Designing a minibinder against a YcgL domain

A leucine on one strand of the target offers a binder two kinds of chemistry: a greasy side chain to lean on and a backbone open to hydrogen bonding. It belongs to the YcgL domain-containing protein NCTC12872_00483, from Gammaproteobacteria.

The target sequence: MICAIYRSSKKEGMYLYIEKKEDFSSLPEELLNSFGKPQFAMLFNLKGEKQLRIASNDEVLNTIKQQGFYLQVPPLPENLLNSLK

The starting design, a helical minibinder of 69 residues: MSERLRRLRAELNRKHIEFYMAGMSLEEAMENPQGEGVMREKKERFMRTYREFMEAERRYMEEMRREAQ

The predicted pose of the binder on its target:
Amino acid sequence: MICAIYRSSKKEGMYLYIEKKEDFSSLPEELLNSFGKPQFAMLFNLKGEKQLRIASNDEVLNTIKQQGFYLQVPPLPENLLNSLK
Amino acid sequence: MSERLRRLRAELNRKHIEFYMAGMSLEEAMENPQGEGVMREKKERFMRTYREFMEAERRYMEEMRREAQ
Repeated sequence: MICAIYRSSKKEGMYLYIEKKEDFSSLPEELLNSFGKPQFAMLFNLKGEKQLRIASNDEVLNTIKQQGFYLQVPPLPENLLNSLK
Repeated sequence: MSERLRRLRAELNRKHIEFYMAGMSLEEAMENPQGEGVMREKKERFMRTYREFMEAERRYMEEMRREAQ
């Protein structure tokens, strides 16, 4: 599978992986609104030799097949995470 | 990767996203103070999505270990 990777215009560090370029129909509306205007970054071959840094290629591929997309989210602020403890 | 692992990994990603979104909503409300009731609801959503995300991670890791045997 070759996926299309998009960078968020609103959230630094947020990246969207989808199977068909420009097909955002699988994303929940709330998520797409938070993501902002998708900025195309690259096509990536999930079955190729190059590996993603953030997750295994198979992990991303299988998630796209199960739900239509994979979303990389940035870390939450540390003060917010500490409030859970 | 087995079909069970695939389903669990997708669920983990969904729960991670829900947790992240709840956190951002809470942080925004903290920067622009809302009524006490609104803040309580956002904190509860944040705590609930955190627990659901941790549960999804536990289920995925447990299945990973079981299949590695």

That leucine is Leu71. The binder's first helix runs across it, while the second meets the target's Glu30, Leu76, Leu80 and Leu84. Each variant is made from the best design so far, the incumbent, and compared with it. All structures and effects on binding here come from calculation, not experiment.

Q: What happens with methionine in place of Ile17, on the binder's first helix?

A: Predicted affinity falls. Ile17 nestles against the target's Leu31 and Leu71, and its branched, stiffer side chain may fit them better than flexible methionine. The variant cannot be placed reliably on the target, so its contacts are unknown.

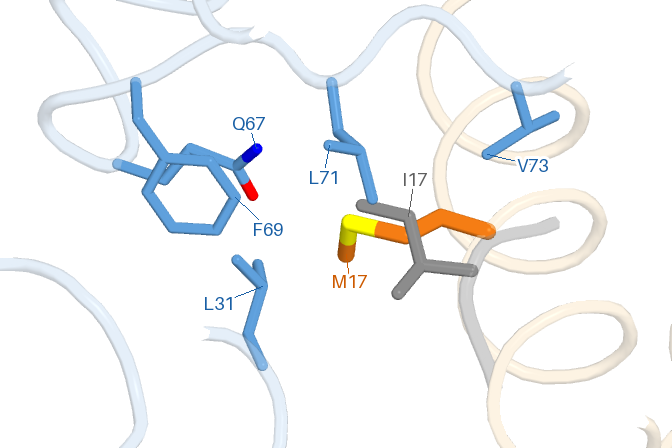
Methionine (orange) in place of Ile17 (gray), with the target's residues, including Leu31 and Leu71, in blue. These views use one predicted model apiece and draw its polar contacts as dashes; a bond that most other predictions lack is treated as absent in the text.

Q: What about phenylalanine in place of Asn13, a turn earlier on that helix?

A: This swap is predicted to strengthen binding greatly, and the variant becomes the incumbent. Asn13 touches the target's Thr63 and Tyr70 and hydrogen-bonds to Gln67 and the Leu71 backbone. Phenylalanine gives up those bonds and lies against Thr63, Gln67 and Phe69. Elsewhere, the binder's Tyr20 gains a hydrogen bond to the target's Pro74 backbone, and its Glu27 a salt bridge to the target's Lys11. Burying a ring, along with these adjustments, seems to outweigh the lost bonds.

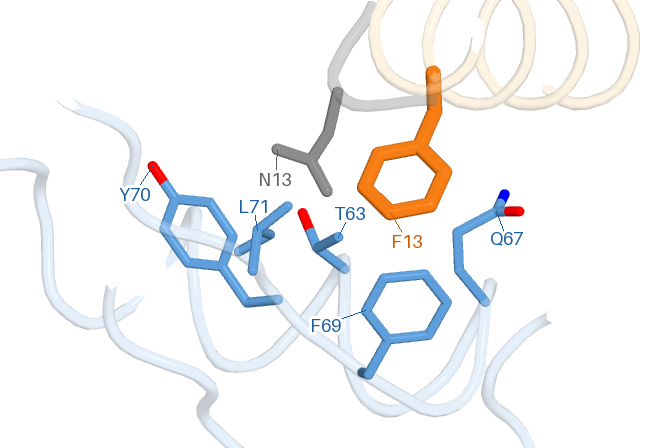
Phenylalanine in place of Asn13, beside the target's Thr63, Gln67 and Phe69.

Q: Suppose the binder takes leucine in place of Ala10, tyrosine in place of Phe13, glutamate in place of Met21 and isoleucine in place of Leu26, all on the first helix?

A: Predicted affinity falls sharply. Leu10 reaches the target's Pro28 and Phe69, Tyr13 hydrogen-bonds to its Gln67 and Leu71 backbone, and Ile26 meets its Leu80. Position 21 leaves the target's Glu30 and Leu31 to pair with Lys11, while the binder's Tyr20 loses the target's Met14 and its bond to Pro74. The new contacts may come at the expense of better ones, but no single swap can be blamed.

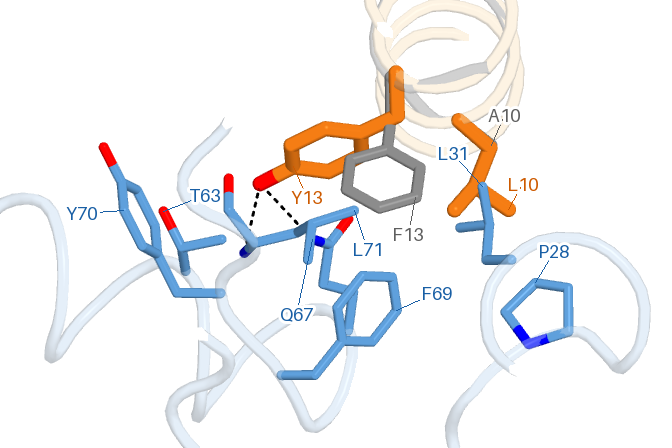
Tyrosine in place of Phe13 and leucine in place of Ala10 near the target's Pro28, Phe69 and Leu71, with the old binder overlaid on the new pose.

Q: How does the binder fare with histidine in place of Phe13, leucine in place of both Met21 and Met24, and, on the second helix, arginine in place of Met47?

A: Predicted affinity rises steeply, and all four swaps enter the incumbent. His13 fits against the target's Thr63, Tyr70 and Leu71 and hydrogen-bonds to the Leu71 backbone, combining a ring with a polar group. Leu21 keeps methionine's contacts with the target's Glu30 and Leu31, while position 24 moves from the target's Met14 to Lys11. Arg47 still touches the target's Leu84 and adds a hydrogen bond to the Ser83 backbone. The credit belongs to the set.

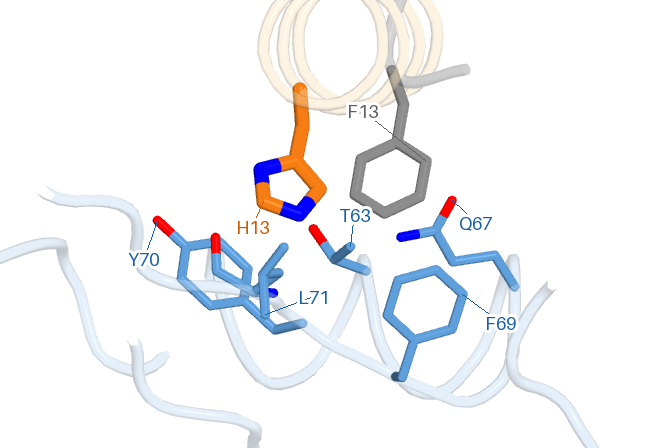
Histidine in place of Phe13, beside the target's Thr63, Tyr70 and Leu71.

Q: What does phenylalanine in place of Tyr20, on the first helix, do?

A: Predicted affinity holds about level, and tyrosine stays. Either ring lies among the target's Met14, Val73, Pro74 and Leu76, with phenylalanine also touching Lys11. The hydroxyl appears dispensable on this largely nonpolar patch.

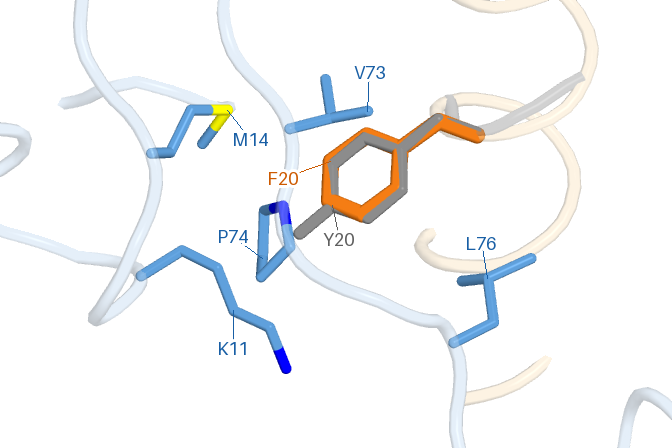
Phenylalanine in place of Tyr20, among the target's Met14, Val73, Pro74 and Leu76.

Q: And glutamine in place of Arg9, early in the same helix?

A: Binding is predicted to change little, so the incumbent stands. Arginine forms a salt bridge with the target's Glu59. Glutamine still touches that residue and hydrogen-bonds to the target's Asn62, perhaps compensating for the lost charge pair.

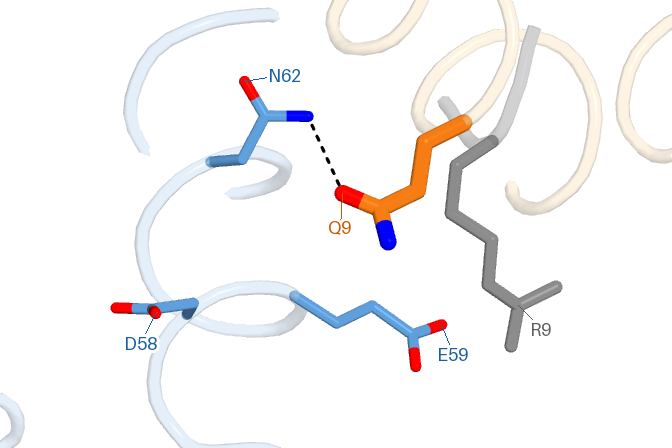
Glutamine in place of Arg9, near the target's Asp58, Glu59 and Asn62.

Q: What follows from asparagine in place of Leu21, arginine in place of Leu24, tyrosine in place of Glu27 and, on the second helix, histidine in place of Arg45?

A: Together they are predicted to weaken binding severely. Salt bridges from the binder's Glu27 and Arg45 to the target's Lys11 and Glu30 disappear, and His45 finds no lasting partner. Asn21 gives up the target's Glu30 and Leu31 and only grazes Lys11. Arg24 and Tyr27 settle on the target's Leu76 and Pro77 as the whole binder shifts. Lost charge pairing and lost packing could both contribute.

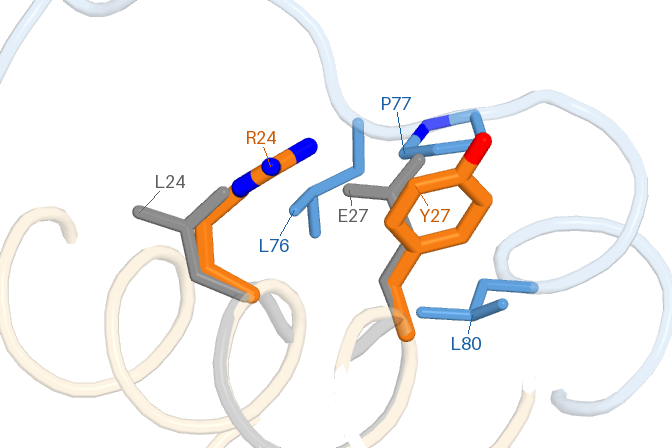
Tyrosine in place of Glu27 and arginine in place of Leu24 near the target's Leu76, Pro77 and Leu80, with the old binder overlaid on the new pose.

Q: What of phenylalanine in place of Tyr50, on the second helix?

A: Predicted affinity is essentially unchanged, and the swap is not kept. Both rings rest on the target's Leu84, whose hydrocarbon side chain offers a hydroxyl nothing to bond with.

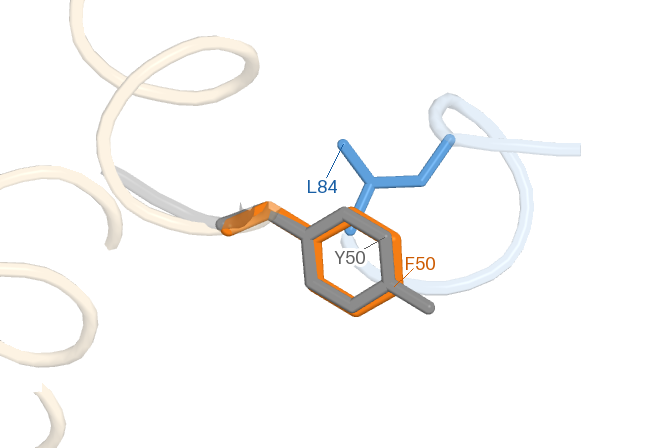
Phenylalanine in place of Tyr50, next to the target's Leu84.

Q: One turn back, what comes of serine in place of Phe46?

A: Predicted affinity falls a long way. Phenylalanine spans the target's Leu76, Leu80 and Leu84, whereas small, polar serine reaches only Leu84. The binder's Arg47 and Tyr50 also lose that leucine, suggesting that the ring supports its neighbours' packing too.

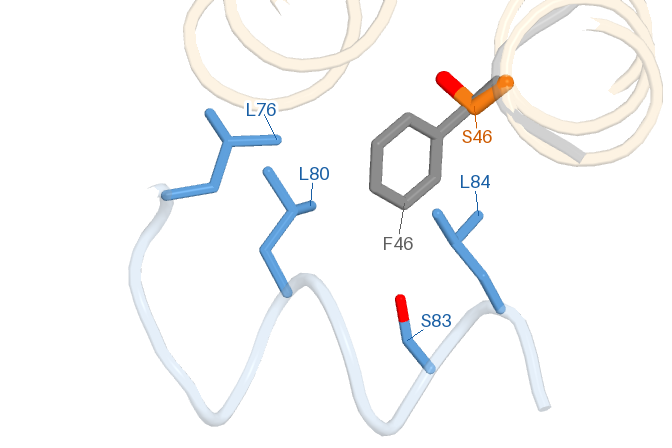
Serine in place of Phe46, facing the target's Leu76, Leu80 and Leu84.

Q: What if the first helix carries leucine in place of Arg6, tyrosine in place of Arg9, methionine in place of His13 and glutamine in place of Arg14?

A: The combination is predicted to weaken binding greatly. Leu6 still touches the target's Asn62, and Gln14, like arginine, makes little contact. Tyr9 trades the salt bridge with the target's Glu59 for a hydrogen bond to its Tyr70. Met13 keeps the target's Tyr70 but loses Thr63 and Leu71, backbone bond included. That loss is a plausible cause, though this variant does not isolate it.

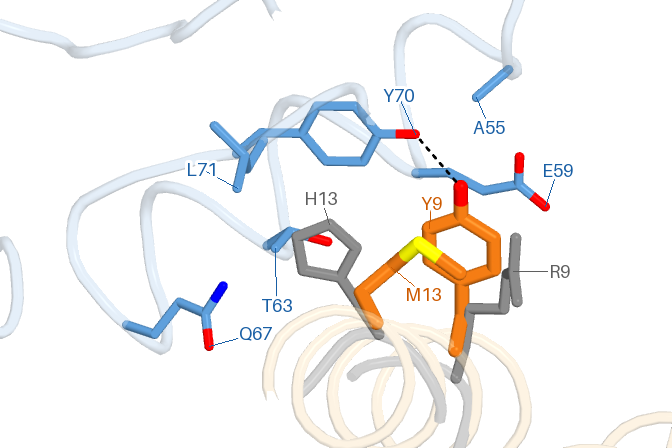
Methionine in place of His13 and tyrosine in place of Arg9, by the target's Glu59, Thr63, Tyr70 and Leu71.

Q: How does valine in place of Phe46 fare on the second helix?

A: Predicted affinity falls steeply. Like serine, valine keeps the target's Leu84 and loses Leu76 and Leu80, while the binder's Phe19, Arg47 and Tyr50 slip off Leu84. Being hydrophobic is apparently insufficient here without phenylalanine's reach.

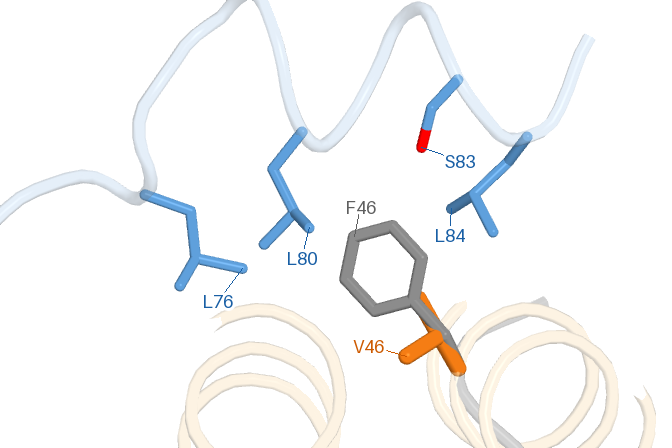
Valine in place of Phe46, facing the target's Leu76, Leu80 and Leu84.

Q: What is the effect of tryptophan in place of Arg14, on the first helix?

A: It is predicted to weaken binding. Arginine only brushes the target's Gln66 and Gln67, while tryptophan lies against Pro28, Gln67 and Phe69. These added contacts do not explain the decline.

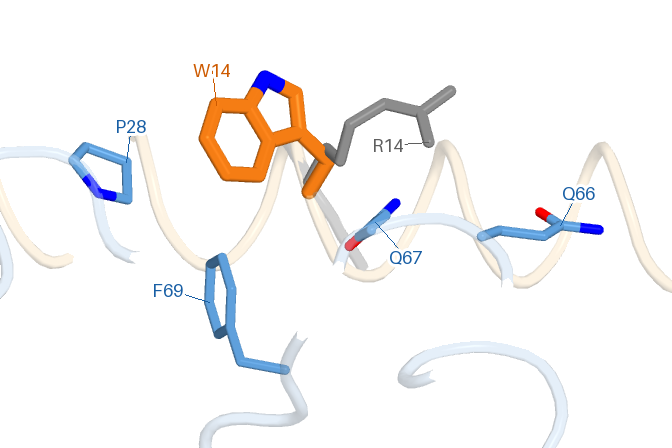
Tryptophan in place of Arg14, near the target's Pro28, Gln67 and Phe69.

Q: And leucine in place of Phe19, farther along that helix?

A: Predicted affinity falls. The ring touches the target's Leu76, Leu81 and Leu84, but leucine retains only Leu76. As at binder position 46, a broad side chain seems needed to bridge the target's leucines.

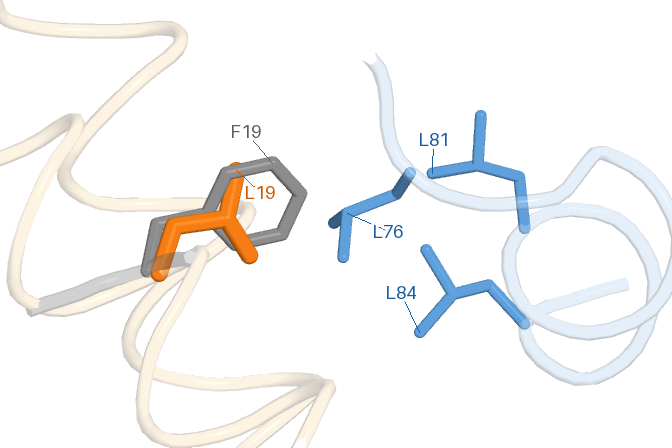
Leucine in place of Phe19, beside the target's Leu76, Leu81 and Leu84.

Q: Across both helices, what results from glutamine in place of Ile17, histidine in place of Leu21, isoleucine in place of Arg45 and valine in place of Phe46?

A: These swaps are predicted to weaken binding drastically. No trustworthy arrangement of the complex emerges, so only the old contacts can be read: Ile17 on the target's Phe69 and Leu71, Leu21 on its Glu30 and Leu31, Arg45 paired with its Glu30, and Phe46 across its leucines. Valine at 46 is already costly alone; the others' shares are unknown.

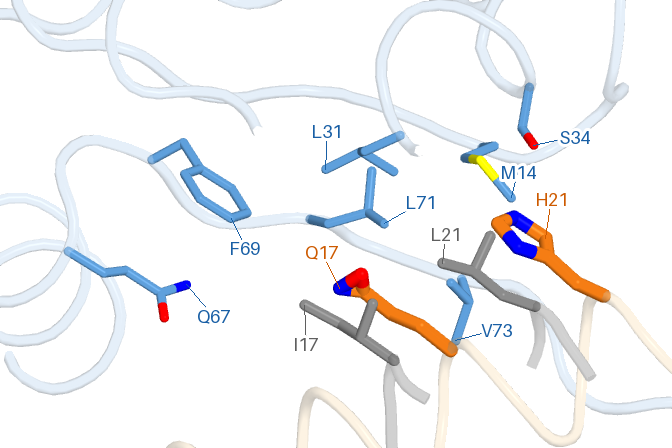
Glutamine in place of Ile17 and histidine in place of Leu21, with the target's Leu31, Phe69 and Leu71.

Q: What happens with valine in place of Ala10, on the first helix?

A: Predicted affinity rises, and this variant takes over as incumbent. Alanine scarcely reaches the target's Gln66, whereas valine sits against it, probably filling a small gap. Farther away, the binder's Met30 gains contact with the target's Leu80, while its Arg47 loses the target's Leu84.

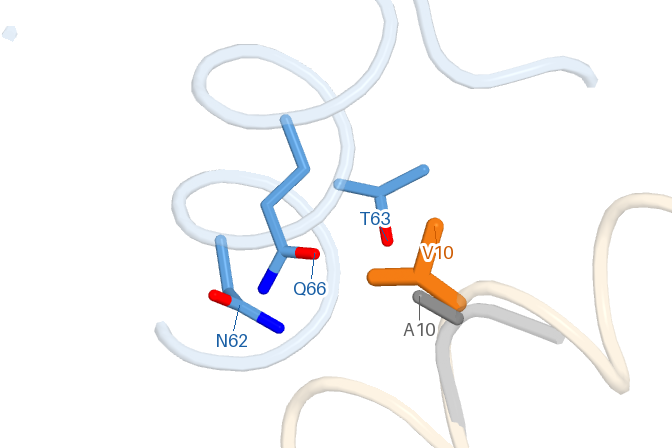
Valine in place of Ala10, near the target's Asn62, Thr63 and Gln66.

Q: What about serine in place of His13, one turn on?

A: The swap is predicted to weaken binding, so histidine remains. Serine merely skims the target's Thr63 and Gln67, losing the packing against Tyr70 and Leu71 and the backbone hydrogen bond. It can form such bonds but is probably too short here.

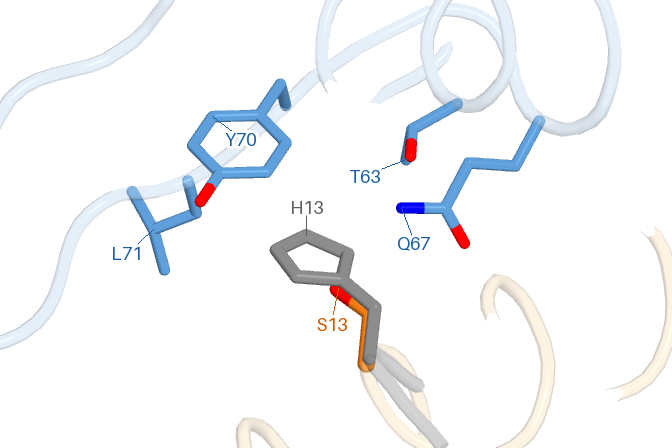
Serine in place of His13, beside the target's Thr63, Gln67, Tyr70 and Leu71.

Q: What does methionine in place of Glu27, late in the first helix, do?

A: Predicted affinity hardly moves, and glutamate stays. In this incumbent Glu27 touches the target's Pro77. Methionine keeps that contact and adds the target's Leu80, but the binder's Met30 loses Leu80, so the changes may cancel.

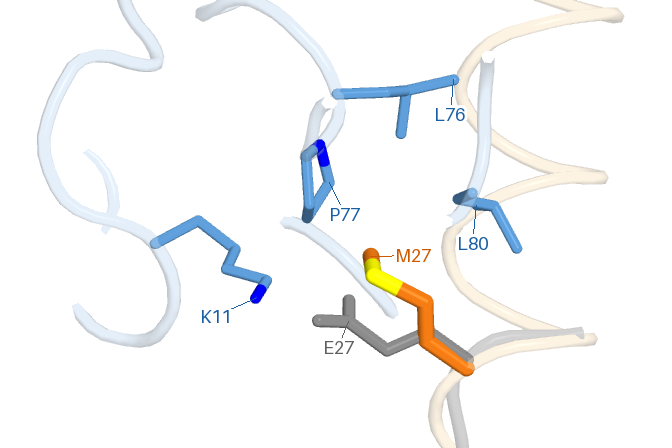
Methionine in place of Glu27, near the target's Pro77 and Leu80.

The best design overall carries Val10, His13, Leu21, Leu24 and Arg47, and is predicted to bind far more strongly than the start, through a confidently modelled interface.

Its sequence: MSERLRRLRVELHRKHIEFYLAGLSLEEAMENPQGEGVMREKKERFRRTYREFMEAERRYMEEMRREAQ

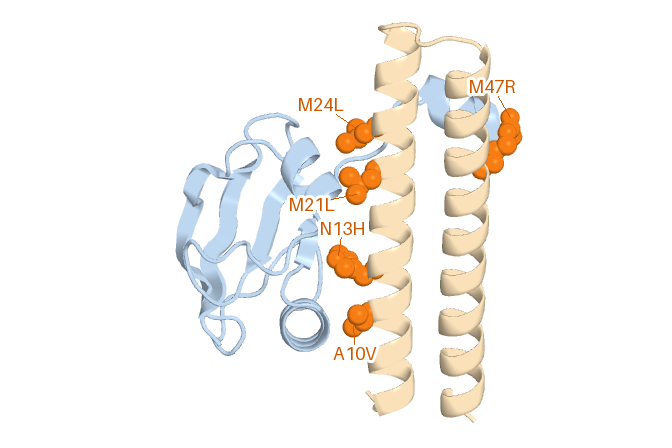
The whole final complex, with the target pale blue, the binder pale orange and the side chains that differ from the start as orange spheres.

Against this target, the predictions favor large aromatic side chains at binder positions 19 and 46, spanning the patch formed by the target's Leu76, Leu80, Leu81 and Leu84. Around the target's Leu71, they favor isoleucine at binder position 17 and a ring at 13. Phenylalanine there beats asparagine outright, and histidine, which also bonds to the target's backbone, belongs to the best combination, although tyrosine appears in a losing one. Valine is preferred to alanine at 10.

The binder's Leu21, Leu24 and Arg47 have support only as part of a group, as does the salt bridge from its Arg45 to the target's Glu30. Binder positions 20 and 50 accept tyrosine or phenylalanine, 9 tolerates glutamine, and 27 tolerates methionine. The predictions argue against shrinking 13, 19 or 46, against methionine at 17 or tryptophan at 14, and against assuming that more contacts make a better design.